# Fitting a nanobody to a greasy, acidic patch

How does a binder cover greasy side chains when negative charges lie right beside them? That was the problem on the antibiotic biosynthesis monooxygenase from Tritonibacter multivorans, where leucines and phenylalanines sat among aspartates and glutamates. Every structure and outcome here came from a computer prediction, and none from an assay.

The target sequence: MPQVVEVTVRPQLEHYGDVVAHIADMIEETKVFPGCLGASMTRDIGSYQIFVTHNWDSIAALDHYLETRASSGDFDFFSRWLMDEPSFKTFAQDDLQDSAEACALTTRVKKGG

The starting nanobody: QVQLVESGGGLVQAGGSLRLSCAASGFIYAVWRMEWYRQAPGKEREGVASILSGGHGTRYADSVKGRFTISRDNAKNTVYLQMNSLKPEDTAVYYCNVLALQPSARQEEYWGQGTQVTVSA

Predicted structure:
């Protein structure tokens, strides 16, 4: 069953730029992780909140990704720049084809690229 | 089935010191926020100190600032509470609380069974 993960990140003000840059790097790694269907960041400049969304083709793929991040120490390192721990919210998605109206939000790789 | 193992409680004279520890074990993807709470007889449980996984978000109850220090050893998934200049009003059962990341990106809280601290006048 496909999964959507929403992560809310609240940087310390003095580390906002570091956090944005680090998340951008993590997103590029996440995008090529097995079973990832997409990842993106949006920012609320007024509140300094950052929202990260990943899409996964299965719970197993998501769990493998989380285990890899945890075992590498990425969560410990990342949290040193934050006001509080990131908030995670996970949603099951029945079928990504039934979400085709949101295809503009999910980048598809065209053949020949 | 995360287990929290607390130790370091006991009986101490006013002005003395104790060091509490709490080790988290079991299947966890990450241990995030770790906290100490206490509950004295006939009173509500209150927060004592907290620390984030990055080590910088330490917070203390006003009644313990300057006397207690929270710290953590991430390699051991262990949180410590150094308690100095202890007073009889610090007498309570002390509990550790851990926020952890689990499968399917679930954030879950776990509580220890508590350790008794008794400060005699």
């Amino acid at each position: 069953m496909p999964q959507v993960v929403e992560v809310t990140v609240r940087p310390q003000l003095e580390h906002y730029g570091d956090v944005v840059a680090h998340i951008a790097d993590m997103i590029e790694e996440t995008k090529v992780f097995p079973g990832c269907l997409g990842a993106s960041m949006t920012r609320d400049i007024g509140s300094y909140q950052i929202f990260v969304t990943h899409n996964w083709d299965s719970i197993a793929a998501l769990d493998h990704y989380l285990e890899t991040r945890a075992s590498s120490g990425d969560f410990d390192f990342f949290s040193r720049w934050l006001m509080d721990e990131p908030s995670f919210k996970t949603f099951a998605q029945d079928d990504l084809q039934d979400s085709a109206e949101a295809c503009a939000l999910t980048t598809r790789v065209k053949k020949g690229g | 089935q995360v287990q929290l193992v607390e130790s370091g409680g006991g009986l101490v004279q006013a002005g003395g010191s104790l060091r509490l520890s709490c080790a988290a074990s079991g299947f966890i993807y990450a241990v995030w926020r770790m906290e100490w709470y206490r509950q004295a007889p006939g009173k509500e449980r209150e927060g004592v100190a907290s620390i984030l996984s990055g080590g910088h978000g330490t917070r203390y109850a006003d009644s313990v600032k300057g006397r207690f220090t929270i710290s953590r050893d991430n390699a051991k998934n262990t949180v410590y509470l150094q308690m100095n200049s202890l007073k009889p009003e610090d007498t309570a059962v002390y509990y550790c609380n851990v926020l952890a990341l689990q499968p399917s990106a679930r954030q879950e809280e776990y509580w220890g069974q508590g350790t008794q601290v008794t400060v005699s006048a």

Numbering runs sequentially along each chain, and every swap was in the binder.

## Glu54, Tyr99 and Trp101

The first trial put glutamate in place of Gly54, tyrosine in place of Leu99 and tryptophan in place of Leu101. The old residues had, respectively, hydrogen-bonded through the backbone to the target's Ser79, grazed Glu85 and rested on Phe75. The variant ranked far lower. It had no reliable pose, and no single swap could be blamed.

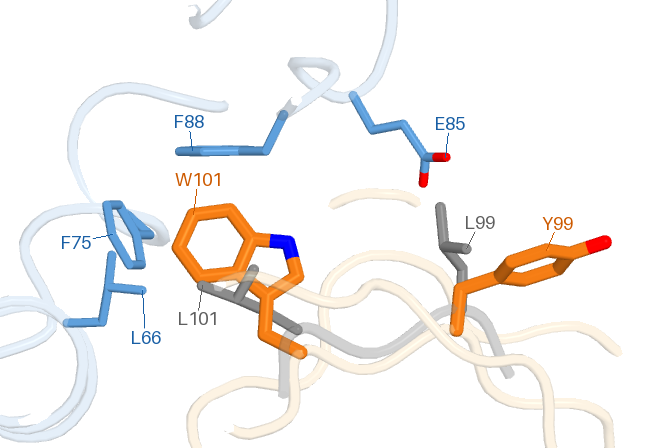
Trp101 and Tyr99 near the target's Phe75, Glu85 and Phe88, with old side chains gray, new ones orange and target residues blue. Dashes in these pictures mark polar contacts in a single prediction; the text goes by what most predictions agree on, which may be fewer bonds.

## Asn29

Next came asparagine in place of Tyr29, a CDR1 residue lying against the target's Leu66 and Glu67. Predicted binding was essentially unchanged, and tyrosine stayed. Asparagine only brushed that helix, but rearranged polar contacts elsewhere may have compensated.

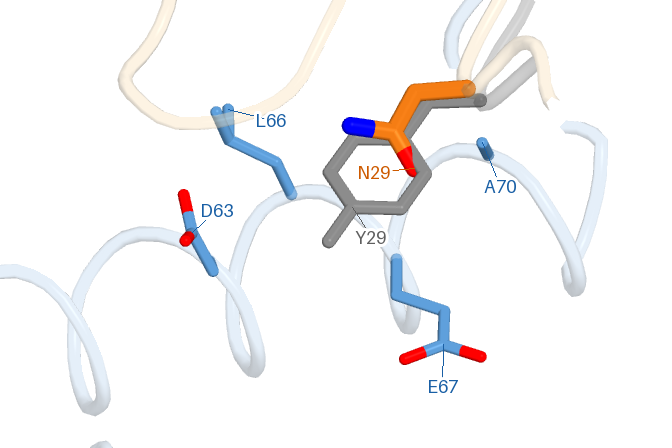
Asn29 beside the target's Leu66, Glu67 and Ala70.

## Phe29

Phenylalanine in place of Tyr29 kept the ring that had covered the target's Leu66 and Glu67, minus its hydroxyl. The modelled interaction got much weaker, with no dependable pose. Since asparagine was tolerated, polarity may have mattered here.

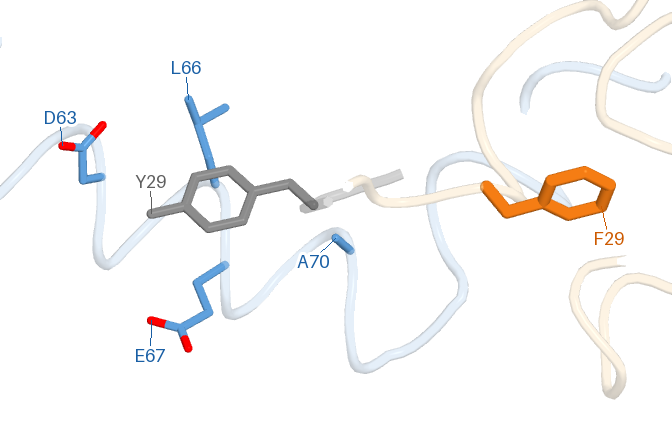
Phe29, overlaid on the earlier pose, near the target's Asp63, Leu66 and Glu67.

## Leu105

In CDR3, leucine went in place of Ala105, which touched the target's Phe88. This was predicted to weaken binding. Leucine also reached Val5, Leu62, Leu66 and Thr90, but the binder's Arg33 lost its bonds to the target's Asp84 and Glu85. Perhaps the added bulk shifted the nanobody.

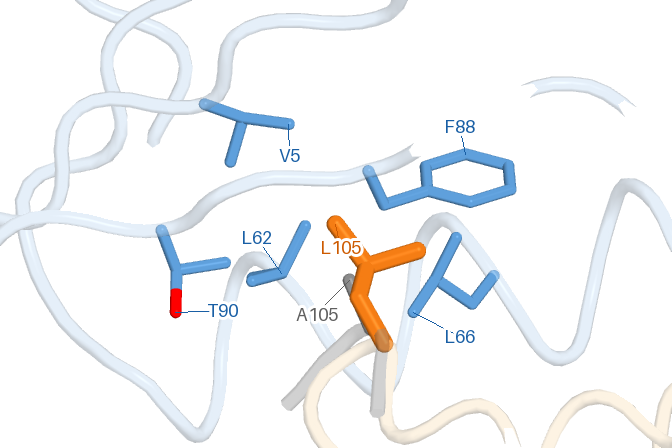
Leu105 among the target's Val5, Leu62, Leu66 and Phe88.

## Glu101

Now consider glutamate in place of Leu101, which rested on the target's Phe75. The result was a far poorer predicted binder, without a trustworthy pose. Burying a charge against that greasy ring was probably costly.

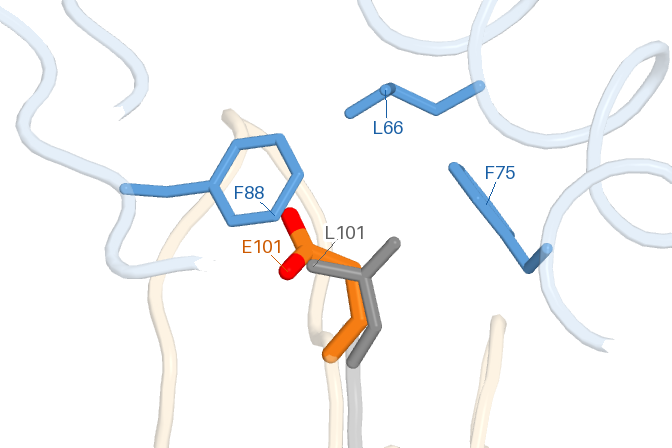
Glu101 near the target's Leu66, Phe75 and Phe88.

## Met29, Asp52 and Lys54

This trial combined methionine in place of Tyr29, aspartate in place of Leu52 and lysine in place of Gly54. The originals had met the target's Leu66 and Glu67, Asp84 and Glu85, and Ser79, respectively. The ranking fell steeply. No clear pose emerged, though repulsion between the new aspartate and the acidic loop was one possible cause.

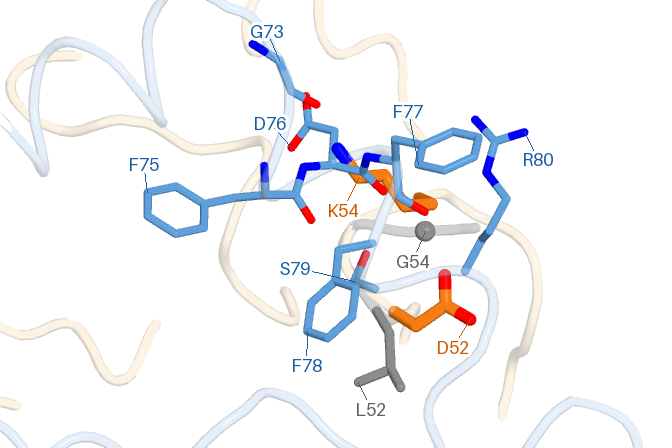
Lys54 and Asp52, overlaid on the earlier pose, with the target's Asp76, Ser79 and Arg80.

## Met30 and Val101

Methionine went in place of Ala30, which grazed the target's Ala70 and Phe75, and valine in place of Leu101, which lay on Phe75. The pair ranked lower. Methionine took up Phe75 while valine met Phe88, so greasy contact persisted and the loss had no obvious explanation.

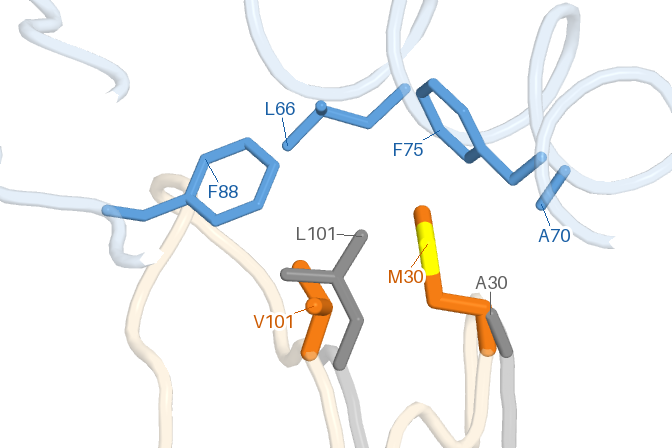
Met30 and Val101 near the target's Phe75 and Phe88.

## Phe29, Gly52 and Gly104

Here phenylalanine in place of Tyr29 joined glycine in place of both Leu52 and Ser104. Tyrosine had covered the target's Leu66 and Glu67, leucine had touched Asp84 and Glu85, and serine's backbone had bonded to Asp63 and Thr90. Predicted binding weakened sharply, leaving no credible pose. Phe29 alone had done likewise, so the glycines could not be judged.

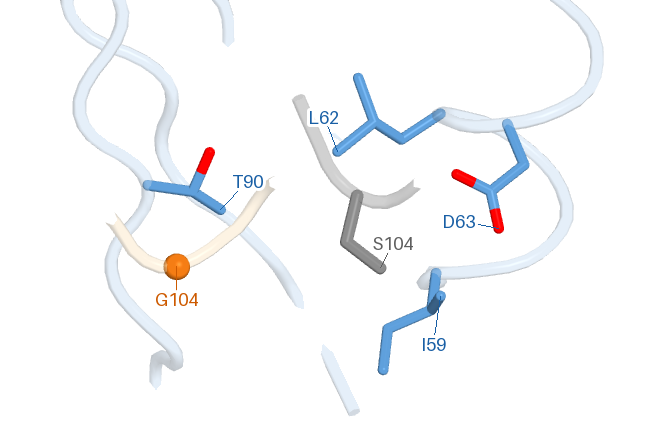
Gly104, overlaid on the earlier pose, near the target's Asp63 and Thr90.

## Lys29 and Tyr53

Lysine went in place of Tyr29, beside the target's Leu66 and Glu67, and tyrosine in place of Ser53, which hydrogen-bonded to Ser79 and Glu85. This made a poorer predicted binder. Its pose was uncertain, so crowding by the new ring was only a guess.

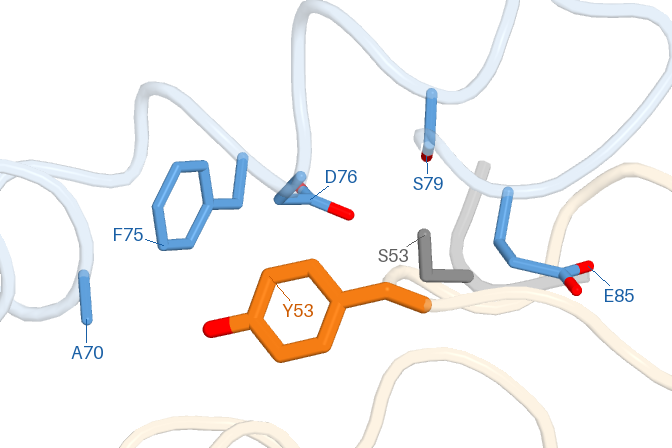
Tyr53 near the target's Asp76, Ser79 and Glu85.

## Tyr99

Then came tyrosine in place of Leu99, which hardly reached the target's Glu85. The swap was predicted to strengthen binding, giving a new best design so far. The longer side chain lay against Glu85, plausibly filling a gap, and the binder's Arg33 moved its salt bridge from Asp84 to Glu85. The first trial's loss therefore probably came from the other swaps.

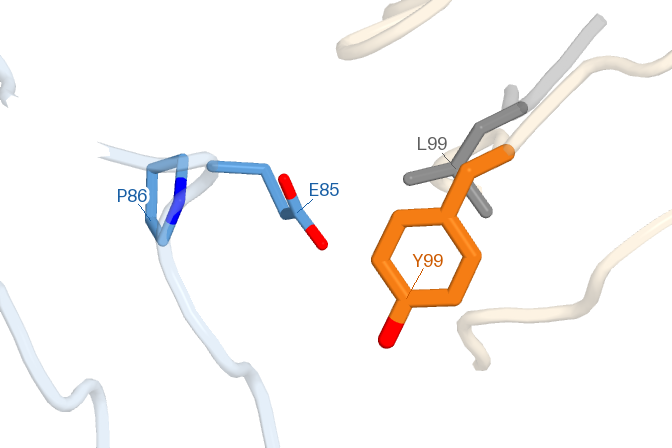
Tyr99 beside the target's Glu85 and Pro86.

## His29

With Tyr99 carried forward, histidine went in place of Tyr29, now touching the target's Leu66, Glu67 and Ala70. The design ranked far lower. Histidine merely skimmed the helix, but so had asparagine, so neither lost packing nor polarity alone explained this position.

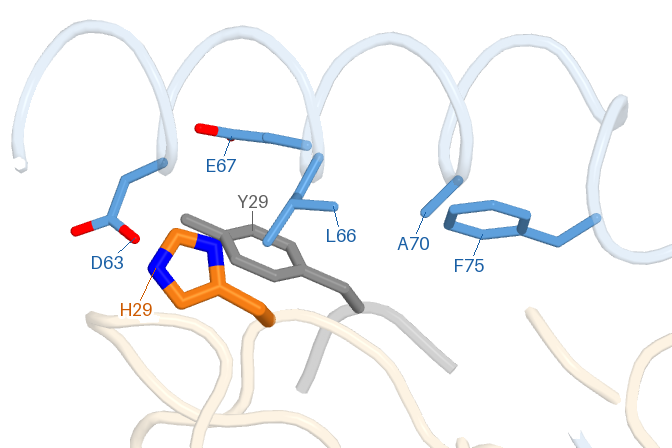
His29 near the target's Asp63, Glu67 and Ala70.

## Glu30 and Asp54

Glutamate went in place of Ala30, on the target's Phe75, and aspartate in place of Gly54, whose backbone bonded to Ser79. The modelled interaction became far weaker, and the pose unreliable. Either acid might have been repelled by the target's nearby Asp76.

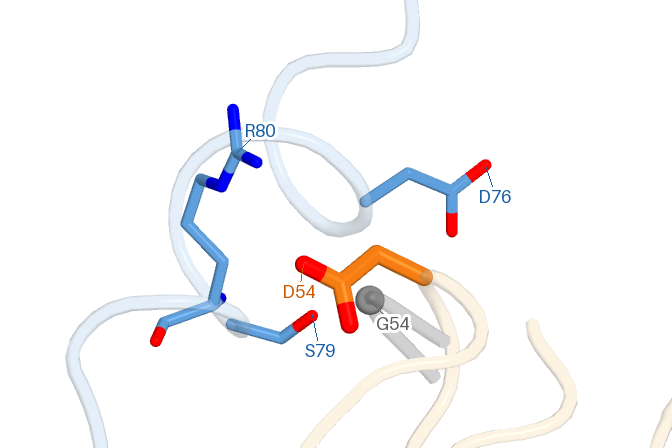
Asp54 near the target's Asp76, Ser79 and Arg80.

## Phe29 and Met107

Phenylalanine in place of Tyr29, on the target's Leu66, Glu67 and Ala70, came with methionine in place of Gln107, which bonded to the backbone of Pro86 and Phe88. Together they were predicted to weaken binding greatly. No firm pose was found, and Phe29 could have accounted for that by itself.

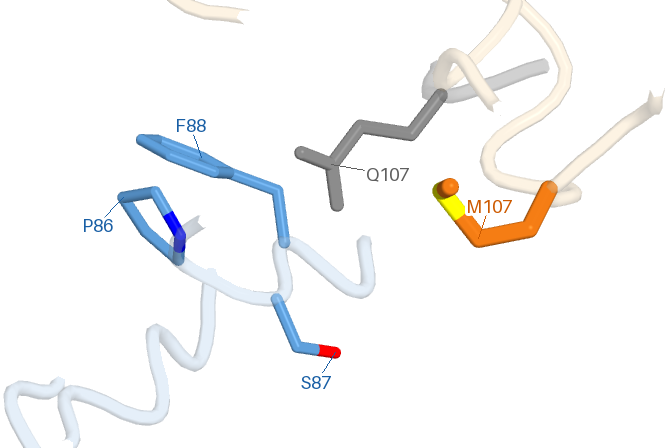
Met107, overlaid on the earlier pose, near the target's Pro86, Ser87 and Phe88.

## Lys103, Gly104 and Met107

CDR3 received lysine in place of Pro103, glycine in place of Ser104 and methionine in place of Gln107. Proline had grazed the target's Asp63, serine's backbone had bonded to Asp63 and Thr90, and glutamine to the backbone of Pro86 and Phe88. The ranking held level, and the swaps were not kept. Lysine leaned on Asp63, glycine preserved the backbone bonds, and methionine kept only its packing on Phe88. Gains and losses may have cancelled.

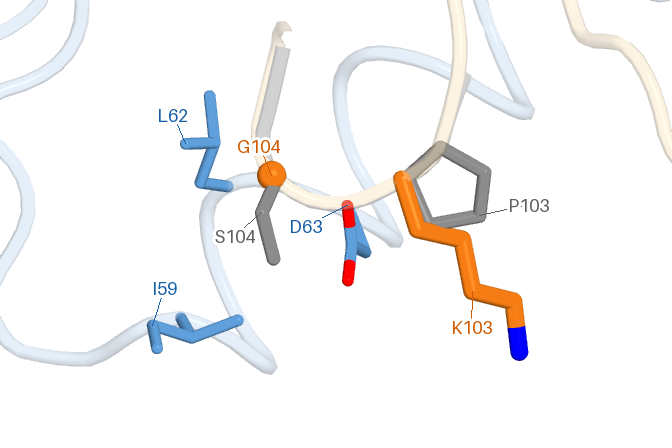
Gly104 and Lys103 near the target's Leu62 and Asp63.

## Phe29 and Trp99

Phenylalanine in place of Tyr29 was paired with tryptophan in place of Tyr99. Those tyrosines had covered the target's Leu66, Glu67 and Ala70, and its Glu85, respectively. A much poorer predicted binder resulted, with no convincing pose. Phe29 again obscured its partner's effect.

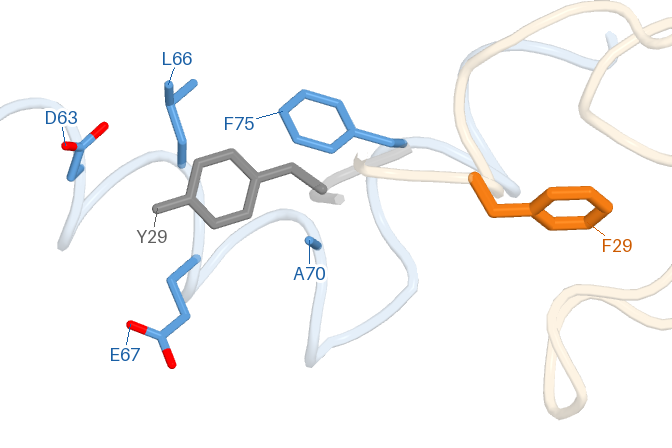
Phe29, overlaid on the earlier pose, near the target's Leu66, Glu67 and Ala70.

## Ala53 and Arg103

Alanine went in place of Ser53, which hydrogen-bonded to the target's Ser79, and arginine in place of Pro103, which brushed Asp63. The modelled interaction got stronger, and this became the best design so far. Alanine gave up the hydrogen bond, while arginine settled against Asp63, and the binder's Tyr29 gained a bond to that residue's backbone. Charge attraction plausibly helped, although neither swap was tested alone.

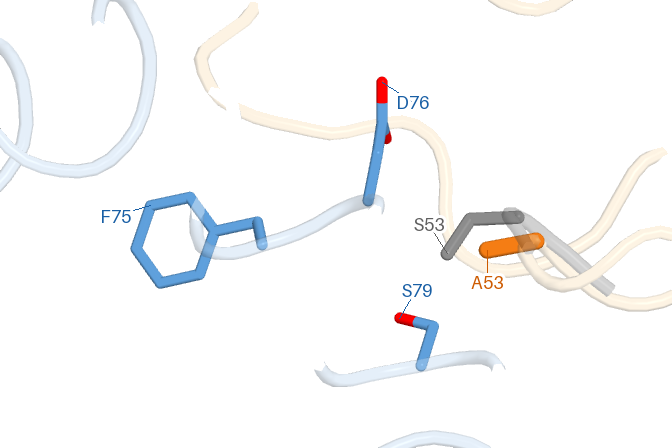
Ala53 near the target's Phe75, Asp76 and Ser79.

## Gly104

On that new background, glycine went in place of Ser104, whose backbone bonded to the target's Asp63 and Thr90. Predicted binding hardly moved, so serine remained. Glycine made the same bonds, suggesting that the side chain was dispensable.

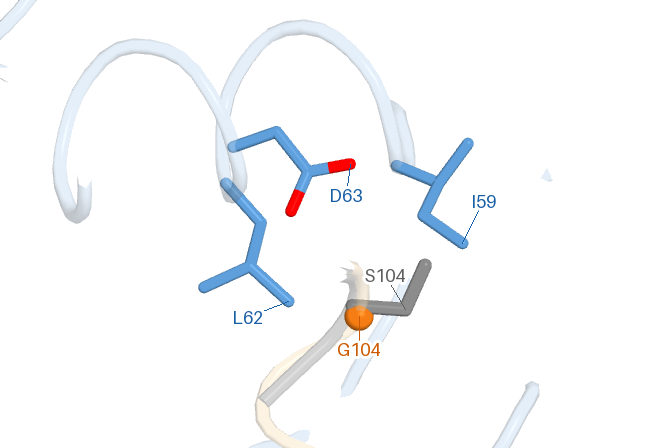
Gly104 near the target's Ile59, Leu62 and Asp63.

## Asp52 and Pro103

Aspartate went in place of Leu52, which skimmed the target's Met83, Asp84 and Glu85, and proline in place of Arg103, which lay on Asp63. The variant ranked lower. Aspartate found no stable partner, proline scarcely reached Asp63, and the binder's Tyr29 lost its bond there. Adding an acid and removing a base both plausibly suited this acidic surface poorly.

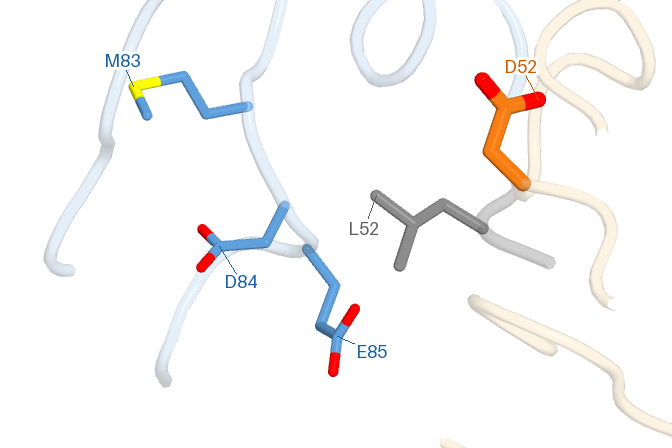
Asp52 near the target's Met83, Asp84 and Glu85.

## Phe30, Gly104 and Met107

This trial brought phenylalanine in place of Ala30, glycine in place of Ser104 and methionine in place of Gln107. Alanine had touched the target's Phe75, while serine and glutamine had made their bonds to Asp63 and Thr90, and to Pro86 and Phe88. The combination was a better predicted binder and became the best design so far. Phenylalanine lay across Phe75 and Asp76, glycine kept its backbone bonds, and methionine covered Glu85 and Phe88. The binder's Arg59 also gained a salt bridge to the target's Asp84. Glycine alone had been neutral, so broader packing by the other swaps seemed the likelier cause.

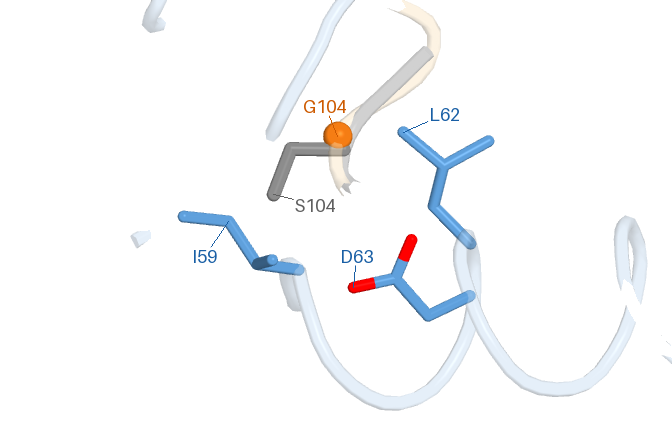
Gly104 with the target's Ile59, Leu62 and Asp63.

## What this target wants

That last design was the overall best, ranking far above the start with a confidently predicted interface. It carried Phe30, Ala53, Tyr99, Arg103, Gly104 and Met107.

The final sequence: QVQLVESGGGLVQAGGSLRLSCAASGFIYFVWRMEWYRQAPGKEREGVASILAGGHGTRYADSVKGRFTISRDNAKNTVYLQMNSLKPEDTAVYYCNVYALQRGARMEEYWGQGTQVTVSA

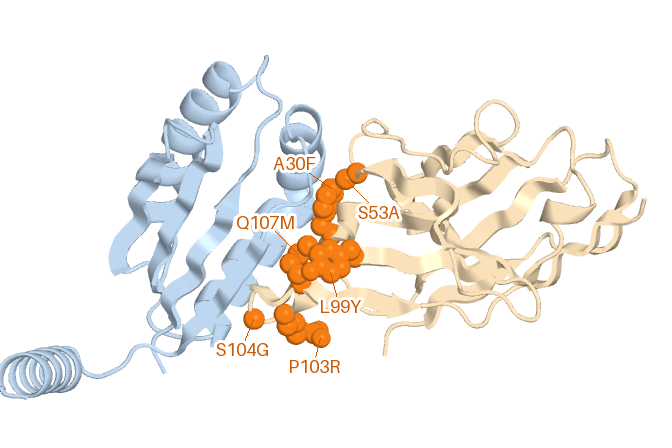
The final complex, with the target pale blue, the binder pale orange and the changed side chains as orange spheres.

The predictions favored greasy cover for the target's Phe75 and Phe88, supplied by the binder's Phe30, Trp32, Leu101 and Met107. Around that core, they favored the binder's Arg33, Arg59 and Arg103 facing the target's Asp84, Glu85 and Asp63. Tyrosine at binder position 99 was the only swap to raise the ranking alone. Tyrosine also suited position 29, packing on the helix and bonding to the target's Asp63, with asparagine tolerated. Position 104 appeared to need only its backbone, and position 105 did better with alanine than leucine.

The predictions argued against phenylalanine or histidine at binder position 29 and glutamate at 101. Acids at 30, 52 and 54 also looked unwise, although they were only tried alongside other swaps.